# Substitutions in a nanobody directed at a bacterial four-helix bundle protein

The target is a four-helix bundle protein from bacteria.

Target sequence: MHPDDPVSPREAVRSYRDLNLWKEAKILAIEVLRIADGPTLSRRRALCDQISRSAISVPSNIAEGDERCSNRDSIRFLYIARGSAAELATQLEIAHDIGALTPTEYQSTHRRLYSVNQLLGGTIRMRQERLRQEERHP

Starting nanobody, numbered sequentially along the chain: QVQLVESGGGLVQAGGSLRLSCAASGSTSRFKFAGWYRQAPGKQRELVAAIFGSEFPSYADSVKGRFTLSRDNAKNTVYLQMNSLKPEDTAVYYCNVLMERLYWGQGTQVTVSS

Modelled complex:
Amino acid sequence: MHPDDPVSPREAVRSYRDLNLWKEAKILAIEVLRIADGPTLSRRRALCDQISRSAISVPSNIAEGDERCSNRDSIRFLYIARGSAAELATQLEIAHDIGALTPTEYQSTHRRLYSVNQLLGGTIRMRQERLRQEERHP
Amino acid sequence: QVQLVESGGGLVQAGGSLRLSCAASGSTSRFKFAGWYRQAPGKQRELVAAIFGSEFPSYADSVKGRFTLSRDNAKNTVYLQMNSLKPEDTAVYYCNVLMERLYWGQGTQVTVSS
């Protein structure tokens, strides 16, 4: 998978913030999945499976929220994505602590996960403000 | 209970085409994620195509331009159209989907002869 792949029609009509969140989450998931299939982490079958599930869930739920018509539904899926990012952070830390990740792999995924969490937080706050405005002016 | 039914593999000459299918039965939930992985003998498993809830999937560089992932939401089915096949595409191909949880297919052998 290449980060420079052509944007989807949905990405083409999204705001700058939504585009960055989607792209960063996708890049993170692909990076983590490649690490999970590598020689070190793949030997830790249960942990590897959990990490892979969490990594896939982050961009998947962001995309689900983007497909929703309402800010309320979108926010719900963004919170699910944030929960998955927190799970992934914990699982990567455990993998690092038991020697199943190299320092470089941990540092790289940790840095990108931090960026994704910042973008998620900003996106959630922006949609919460839109929802509050909708409820004042039905 | 969800069951994945994979099909479409087999033996094909280099330059040929195959279409893999992965259908989910037992649920009306749509795929939040669908991906195809492959693993050749003695090689690491690799993700070759994935769709993360958008209509435009992403591809590994090694298959970009030759493989096309598509889905039919009405049938809860994802497809991998593999064109211009090369001997290095020989592998077991696995479907992987996220619905309420993550499911794996059993794998389908694709063999490309020269």
């Amino acid at each position: 998978m290449h980060p420079d792949d052509p944007v989807s029609p949905r990405e083409a009509v999204r705001s700058y913030r939504d585009l960055n969140l989607w792209k960063e989450a996708k890049i993170l998931a692909i990076e983590v999945l490649r690490i999970a299939d590598g020689p070190t982490l793949s030997r830790r079958r249960a942990l590897c499976d959990q990490i892979s599930r969490s990594a896939i869930s982050v961009p998947s739920n962001i995309a689900e929220g983007d497909e929703r018509c309402s800010n309320r539904d979108s926010i719900r899926f963004l919170y699910i994505a944030r929960g998955s990012a927190a799970e992934l952070a914990t699982q990567l830390e455990i993998a690092h602590d038991i020697g199943a990740l190299t320092p470089t792999e941990y540092q790289s995924t940790h840095r990108r996960l931090y960026s994704v969490n910042q973008l998620l937080g900003g996106t959630i706050r922006m949609r919460q403000e839109r929802l509050r405005q909708e409820e004042r002016h039905p | 209970q969800v069951q994945l039914v994979e099909s479409g593999g087999g033996l094909v000459q280099a330059g040929g085409s195959l279409r893999l299918s992965c259908a989910a039965s037992g649920s009306t939930s749509r795929f939040k994620f669908a991906g195809w992985y492959r693993q050749a003998p003695g090689k690491q498993r690799e993700l070759v195509a994935a769709i993360f809830g958008s209509e435009f999937p992403s591809y590994a560089d090694s298959v970009k331009g030759r493989f096309t992932l598509s889905r039919d939401n009405a049938k809860n089915t994802v497809y991998l159209q593999m064109n211009s096949l090369k001997p290095e595409d020989t592998a077991v191909y696995y479907c992987n989907v996220l619905m309420e949880r993550l499911y794996w297919g059993q794998g389908t052998q694709v063999t490309v002869s020269s």

All structures here are computed rather than measured, so every effect on binding is a prediction.

1. The first trial is F33Y, in the binder's CDR1, where the phenylalanine rests against I56 of the target. Were the binder to take on this substitution, the predicted result would be an improvement in binding. Y33 keeps the contact with I56, and binder R30 no longer lies close to the like charge of target R68. Keeping the ring preserves the hydrophobic contact and easing a repulsion may help, but the new hydroxyl has no evident partner, so the gain is only partly explained. The variant replaces the starting design as the incumbent.

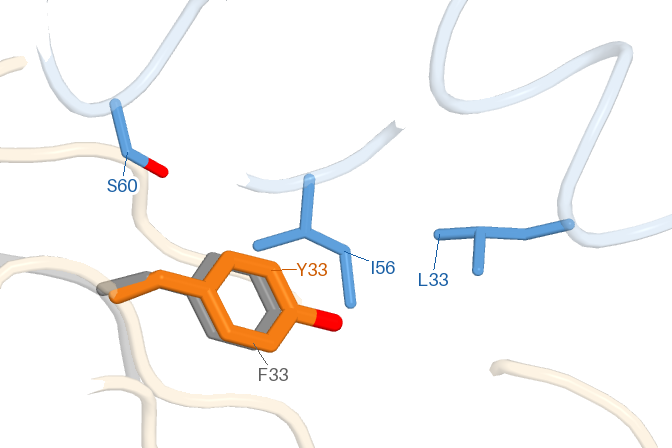
F33Y is shown near target L33, I56 and S60, with the old side chain in gray, the new one in orange and target residues in blue. The close-ups each come from a single predicted structure, whose polar contacts are dashed; the discussion ignores those that don't recur across predictions.

2. L98T replaces a CDR3 leucine that also lies against target I56. Swapped into the incumbent, it severely impairs predicted binding. The variant cannot be placed on the target with confidence, so there are no new contacts to read. Threonine is shorter, more polar and branched next to the backbone, and it probably cannot cover the isoleucine as leucine does. L98 stays.

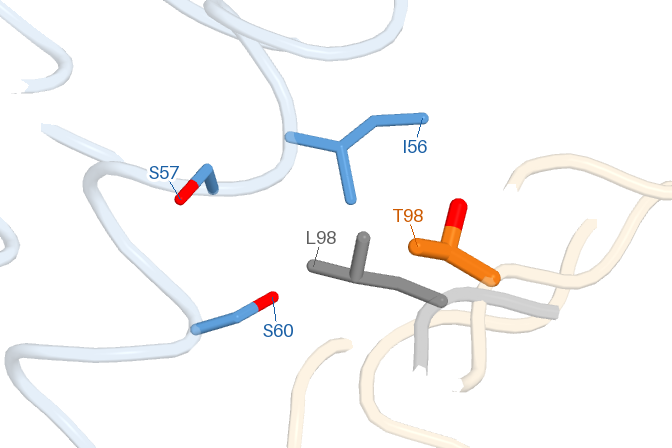
L98T is shown with target I56, S57 and S60.

3. P57W changes a CDR2 proline that has no consistent contact with the target. The substitution is expected to raise affinity. The tryptophan itself only grazes target W22, but the binder settles into a different position. Framework Q44 gains a hydrogen bond to the backbone of target R34, while binder F52 leaves target A29, binder S58 loses its hydrogen bond to target K26, and binder R30 again approaches target R68. With so little direct contact, the benefit may come from reseating the binder, perhaps because removing proline frees the backbone. W57 joins Y33 in the incumbent.

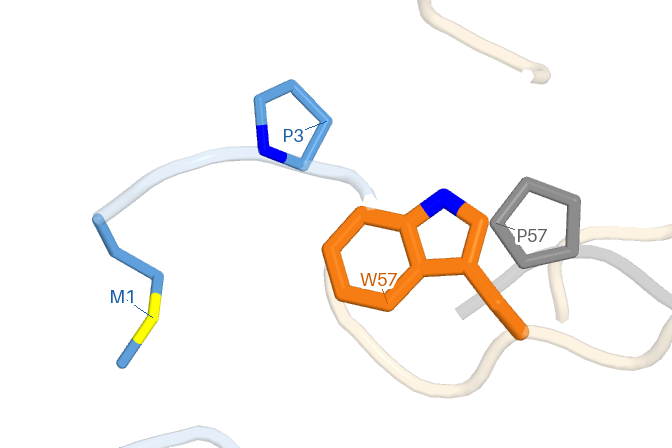
P57W is shown with target M1 and P3.

4. S58V alters the next CDR2 residue, a serine now in only faint contact with target K26 and I30. The computed verdict on this substitution is neutral for binding. Valine sits against K26, presumably along the hydrocarbon part of the lysine, but binder F52 loses its own contact with that residue. One contact appears to be traded for another, and the incumbent keeps S58.

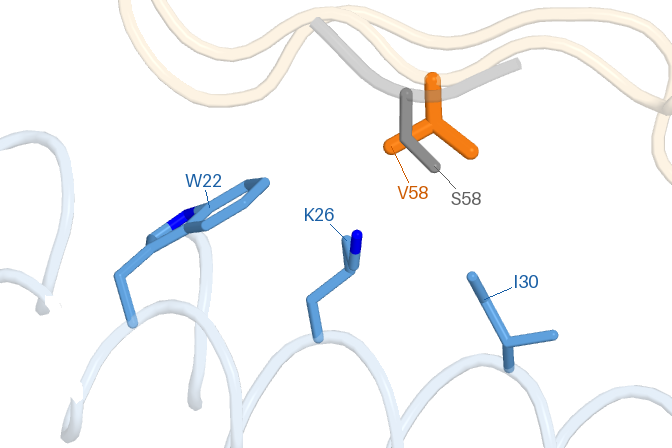
S58V is shown with target W22, K26 and I30.

5. F52I replaces a CDR2 phenylalanine that nestles against target W22, K26 and P59. Set against the incumbent, the variant is predicted to bind far more weakly. No reliable arrangement of the complex emerges. A tryptophan ring, a lysine's methylene chain and a proline ring all make good partners for a flat aromatic group, and the smaller, branched isoleucine probably cannot span them. F52 is retained.

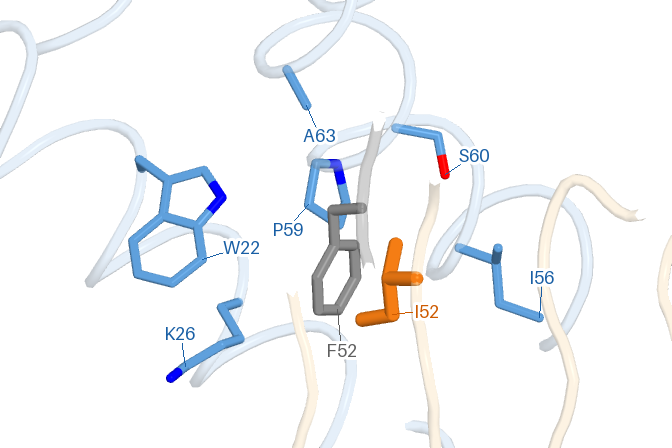
F52I is shown among target W22, K26, I56, P59, S60 and A63.

6. G53S adds a side chain at a CDR2 glycine that brushes target A63, E64 and E67. If the binder took on this substitution, the modelled result would be a large loss of binding. Serine makes only light contact with A63 and E67, and the binder moves. Its E55 loses a backbone hydrogen bond to target E67, and its Q44 lets go of target R34 and D37. Glycine may be needed either to let the loop approach the helix closely or to adopt backbone angles that other residues resist. The incumbent keeps G53.

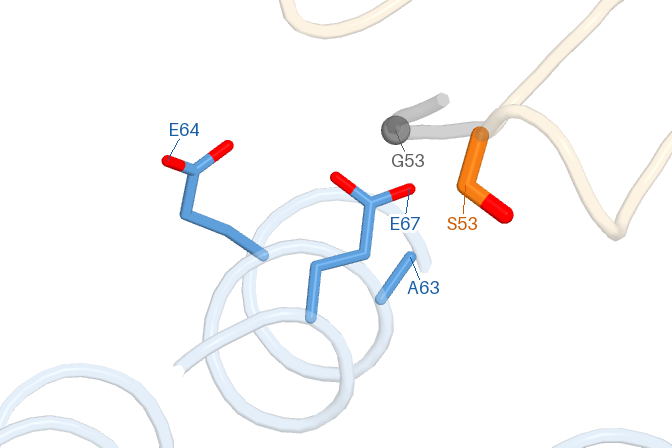
G53S is shown with target A63, E64 and E67.

7. F52L returns to the phenylalanine that meets target W22, K26 and P59. Introduced into the incumbent, leucine greatly weakens predicted binding. As with isoleucine, the model finds no trustworthy placement for the binder. Leucine branches at the same carbon as phenylalanine, so the early branch of isoleucine is unlikely to be the whole problem. Together the trials suggest that hydrophobicity is insufficient here and that the size or flatness of the ring matters. F52 remains.

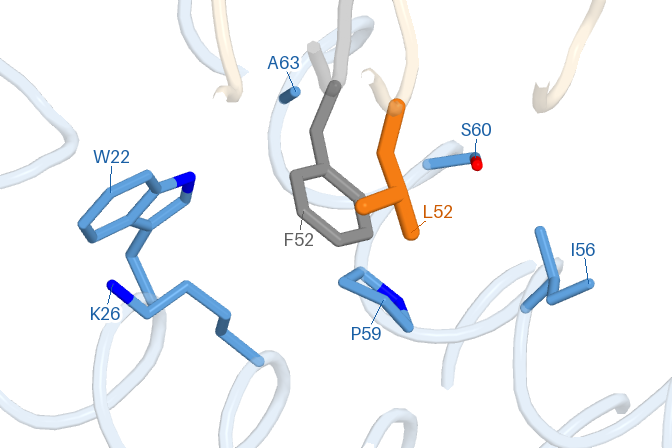
F52L is shown among target W22, K26, I56, P59, S60 and A63.

8. L102R puts a positive charge in CDR3, in place of a leucine that lies against target R53 and I56. The substitution is expected to lower affinity sharply. Arginine still touches I56, and it both contacts and hydrogen-bonds to target S52, but the contact with R53 is gone. Framework Q44 loses its hold on target R34 and D37, and framework R45 no longer presses against D37. A long cation is probably ill suited to a spot between an isoleucine and another arginine, and the new hydrogen bond does not make up for the losses. L102 stays.

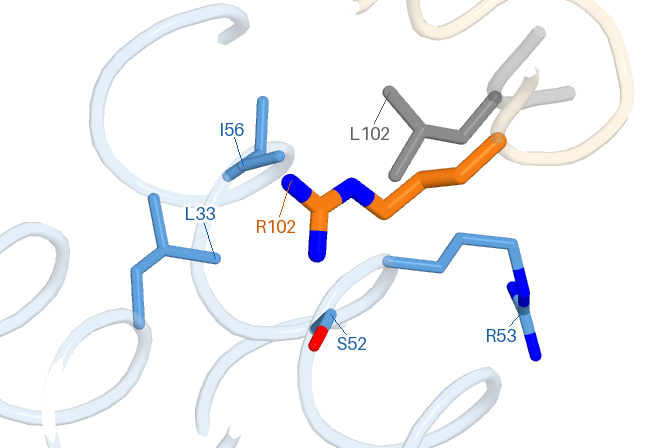
L102R is shown with target L33, S52, R53 and I56.

9. L102W places a large aromatic residue at the same site, where leucine meets target R53 and I56. The prediction classes it as strongly destabilizing for binding. Tryptophan keeps both partners, yet the binder changes position. Its F52 gains target A29 and I30, while Q44 and R45 lose the same framework contacts as in the previous trial. Since a charged and an uncharged replacement cause the same losses, excess size is a plausible common cause: either may lever the framework away from the target. The incumbent is unchanged.

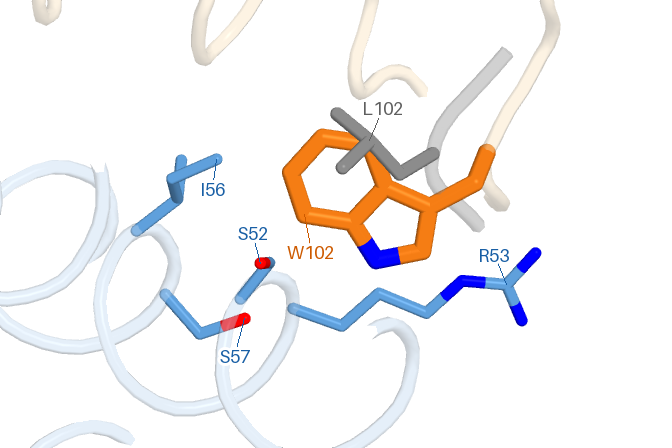
L102W is shown with target S52, R53, I56 and S57.

10. G53D introduces an acid at the glycine that skims target A63, E64 and E67. Compared with the incumbent, this variant is computed to be a much weaker binder. Its position on the target is too uncertain to describe. A carboxylate beside these glutamates would be expected to meet repulsion, but neutral serine also fares very badly, so the simpler inference is that the site tolerates a side chain poorly. G53 is kept.

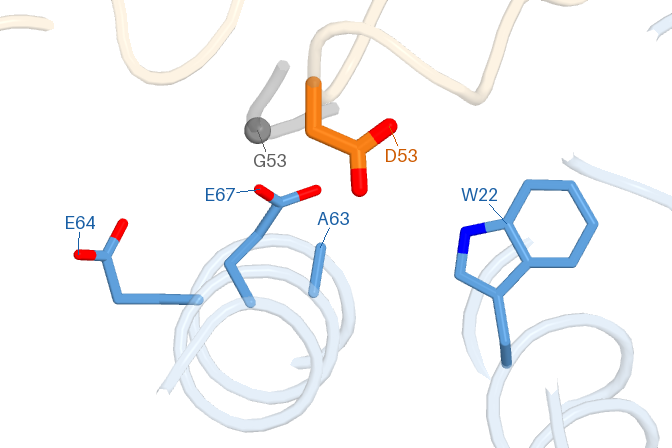
G53D is shown with target W22, A63, E64 and E67.

11. F56V shrinks a CDR2 phenylalanine that, in the incumbent, contacts target R14, W22, A63 and D66. Were the binder to adopt it, predicted binding would fall steeply. Valine reaches none of these residues and merely grazes target K26. The binder is repositioned, with its Y33, Y37 and W57 gaining contacts with target L33, D37 and W22, respectively. Meanwhile binder R30 loses its salt bridge to target E64, and binder Q44 its hydrogen bond to target R34. The ring probably anchors this part of CDR2 in a way that the scattered new contacts cannot replace. F56 stays.

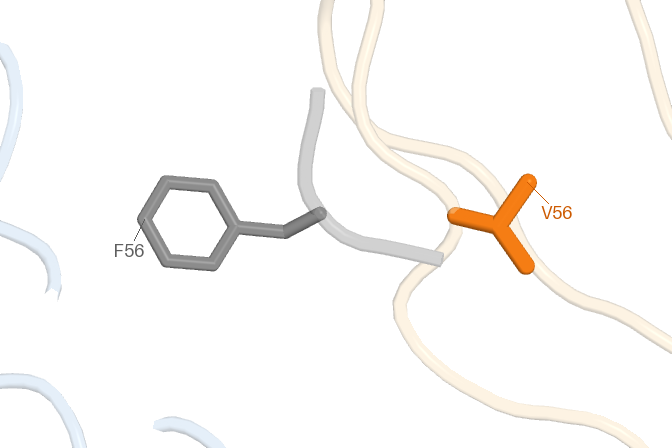
F56V is shown with the old binder laid onto the new pose and no target residue near enough to draw.

12. E55R reverses the charge of a CDR2 glutamate that forms a salt bridge with target R10 and, through its backbone, a hydrogen bond to target E67. Swapped into the incumbent, it boosts predicted binding. Arginine gives up R10 but forms a salt bridge with target D66 and a hydrogen bond to that residue's backbone. It also lies along E67 while keeping the backbone bond there. Elsewhere, binder S58 regains its hydrogen bond to target K26, and binder Q44 exchanges contact with target D37 for contact with R34. A long, positive side chain seems to suit this acidic stretch better than glutamate does, even at the cost of an existing salt bridge. R55 joins Y33 and W57 in the incumbent.

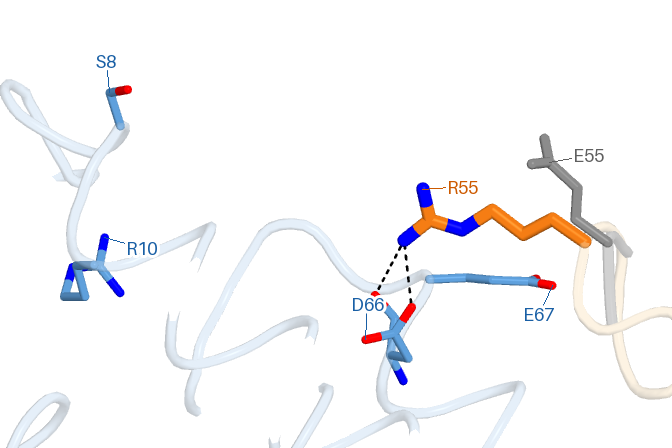
E55R is shown with target S8, R10, D66 and E67.

13. S58W enlarges the CDR2 serine, which now touches target K26 and hydrogen-bonds to it. This substitution is expected to lower affinity. Tryptophan contacts K26 and I30 but lacks the hydrogen bond. Binder K32 gains a hydrogen bond to target N61 and binder Q44 moves from target R34 to D37, while framework Y37 and L47 lose target L33 and I30, respectively. Valine also lacks a hydroxyl and is neutral on the earlier background, so bulk may matter here as well as the lost bond, with the indole crowding out nearby framework contacts. S58 is retained.

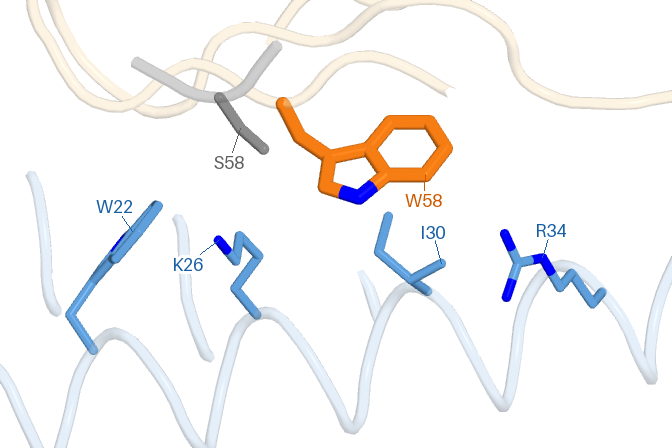
S58W is shown with target W22, K26, I30 and R34.

14. N96F replaces an asparagine at the base of CDR3 that has only marginal contact with target L33. The modelled verdict is a severe destabilization of binding. The variant yields no dependable complex, so the contacts offer no explanation. Although a phenylalanine beside a leucine is chemically reasonable, there may be no room for the ring, or the asparagine may support the shape of the loop. The incumbent keeps N96.

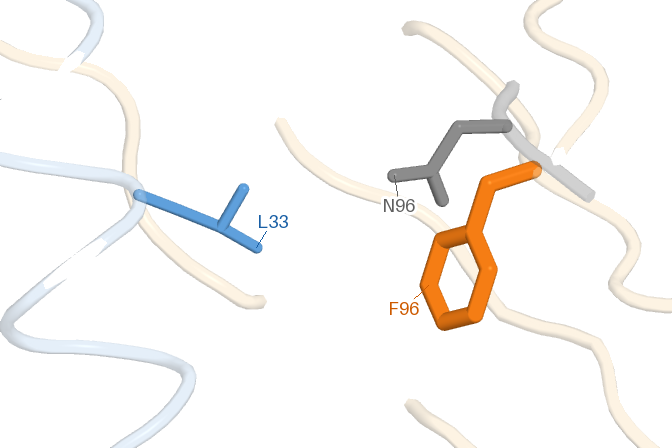
N96F is shown with target L33.

15. L98Y revisits the CDR3 leucine, which now rests against target I56 and S57. In the predicted comparison with the incumbent, the variant binds far less tightly. Tyrosine keeps both contacts, reaches target S60 and adds a hydrogen bond to S57, so the contacts alone do not account for the loss. With the smaller threonine also faring very badly, the site appears to need something close to leucine's size and nonpolar character. L98 stays.

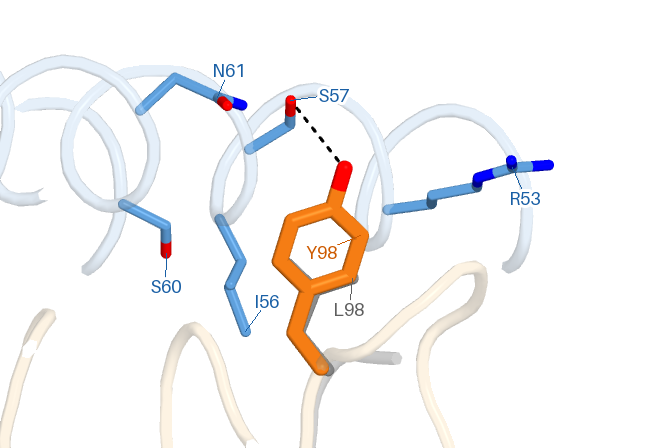
L98Y is shown with target R53, I56, S57, S60 and N61.

16. R30K exchanges one base for another in CDR1, where the arginine forms a salt bridge with target E64. Were the binder to take on lysine, the predicted result would be essentially no change in binding. K30 has no persistent contact with the target. The salt bridge therefore seems to contribute little, as is common for ion pairs exposed to water. The incumbent keeps R30.

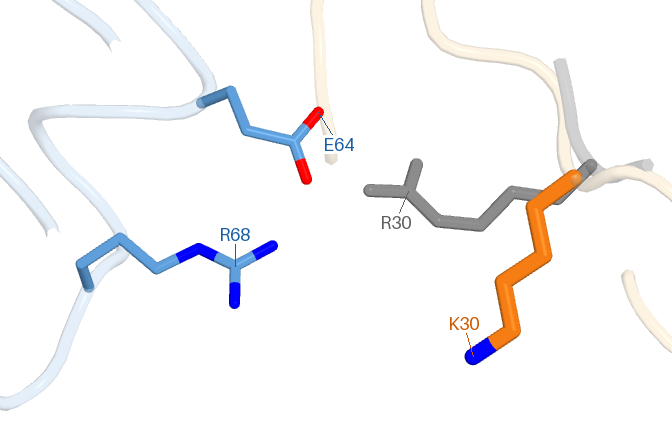
R30K is shown with target E64 and R68.

17. E100T changes a CDR3 glutamate whose backbone hydrogen-bonds to target R53. Placed in the incumbent, it leaves predicted binding about the same. Threonine has only slight contact with R53, and the hydrogen bond is no longer seen. Neither that bond nor the negative charge appears to matter much, and E100 is retained.

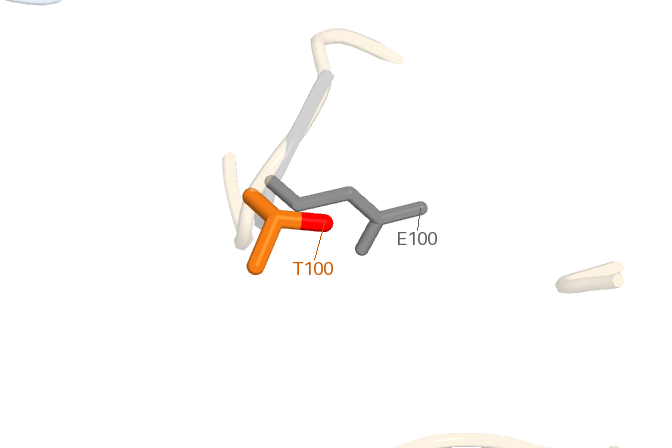
E100T is shown with no target residue close enough to draw.

The best design overall is the incumbent established in trial 12, carrying F33Y, E55R and P57W. It is predicted to bind far better than the starting nanobody, and its interface is modelled with confidence.

Final sequence: QVQLVESGGGLVQAGGSLRLSCAASGSTSRFKYAGWYRQAPGKQRELVAAIFGSRFWSYADSVKGRFTLSRDNAKNTVYLQMNSLKPEDTAVYYCNVLMERLYWGQGTQVTVSS

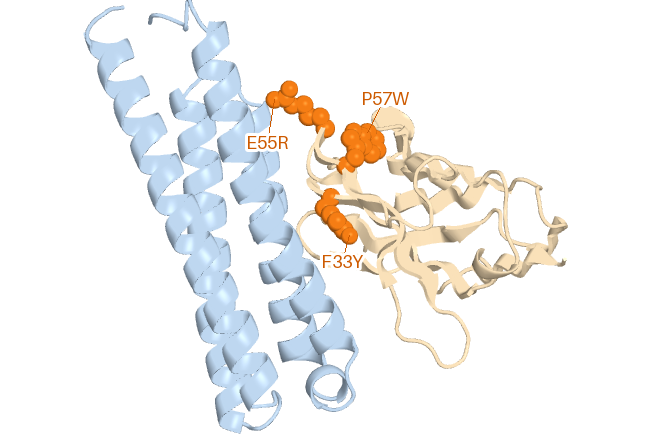
The whole final complex is shown with the target in pale blue, the binder in pale orange and the side chains that differ from the start as orange spheres.

For this target, the predictions favor a binder that covers two largely nonpolar patches. Around target W22, K26, P59 and A63, they favor aromatic rings at binder positions 52 and 56, where the smaller aliphatic replacements are very costly. Around target I56, they favor tyrosine at 33 and leucines at 98 and 102. On the acidic stretch at target D66 and E67, they favor arginine at binder position 55, with glycine kept at 53. Tryptophan is preferred to proline at 57, apparently for indirect reasons, and position 58 suits a small residue such as serine or valine.

Binder framework residues Y37, Q44, R45 and L47 complete the modelled interface against target L33, R34, D37 and I30, respectively. They are not tested directly, but several weaker variants lose some of these contacts. Binder positions 30 and 100 tolerate the substitutions tried. The predictions argue against adding bulk at binder positions 58, 96, 98 and 102, putting a small polar residue at 98, or giving position 53 a side chain. They also caution against judging a substitution by its new contacts alone, since a residue can gain a hydrogen bond while the design as a whole fares much worse.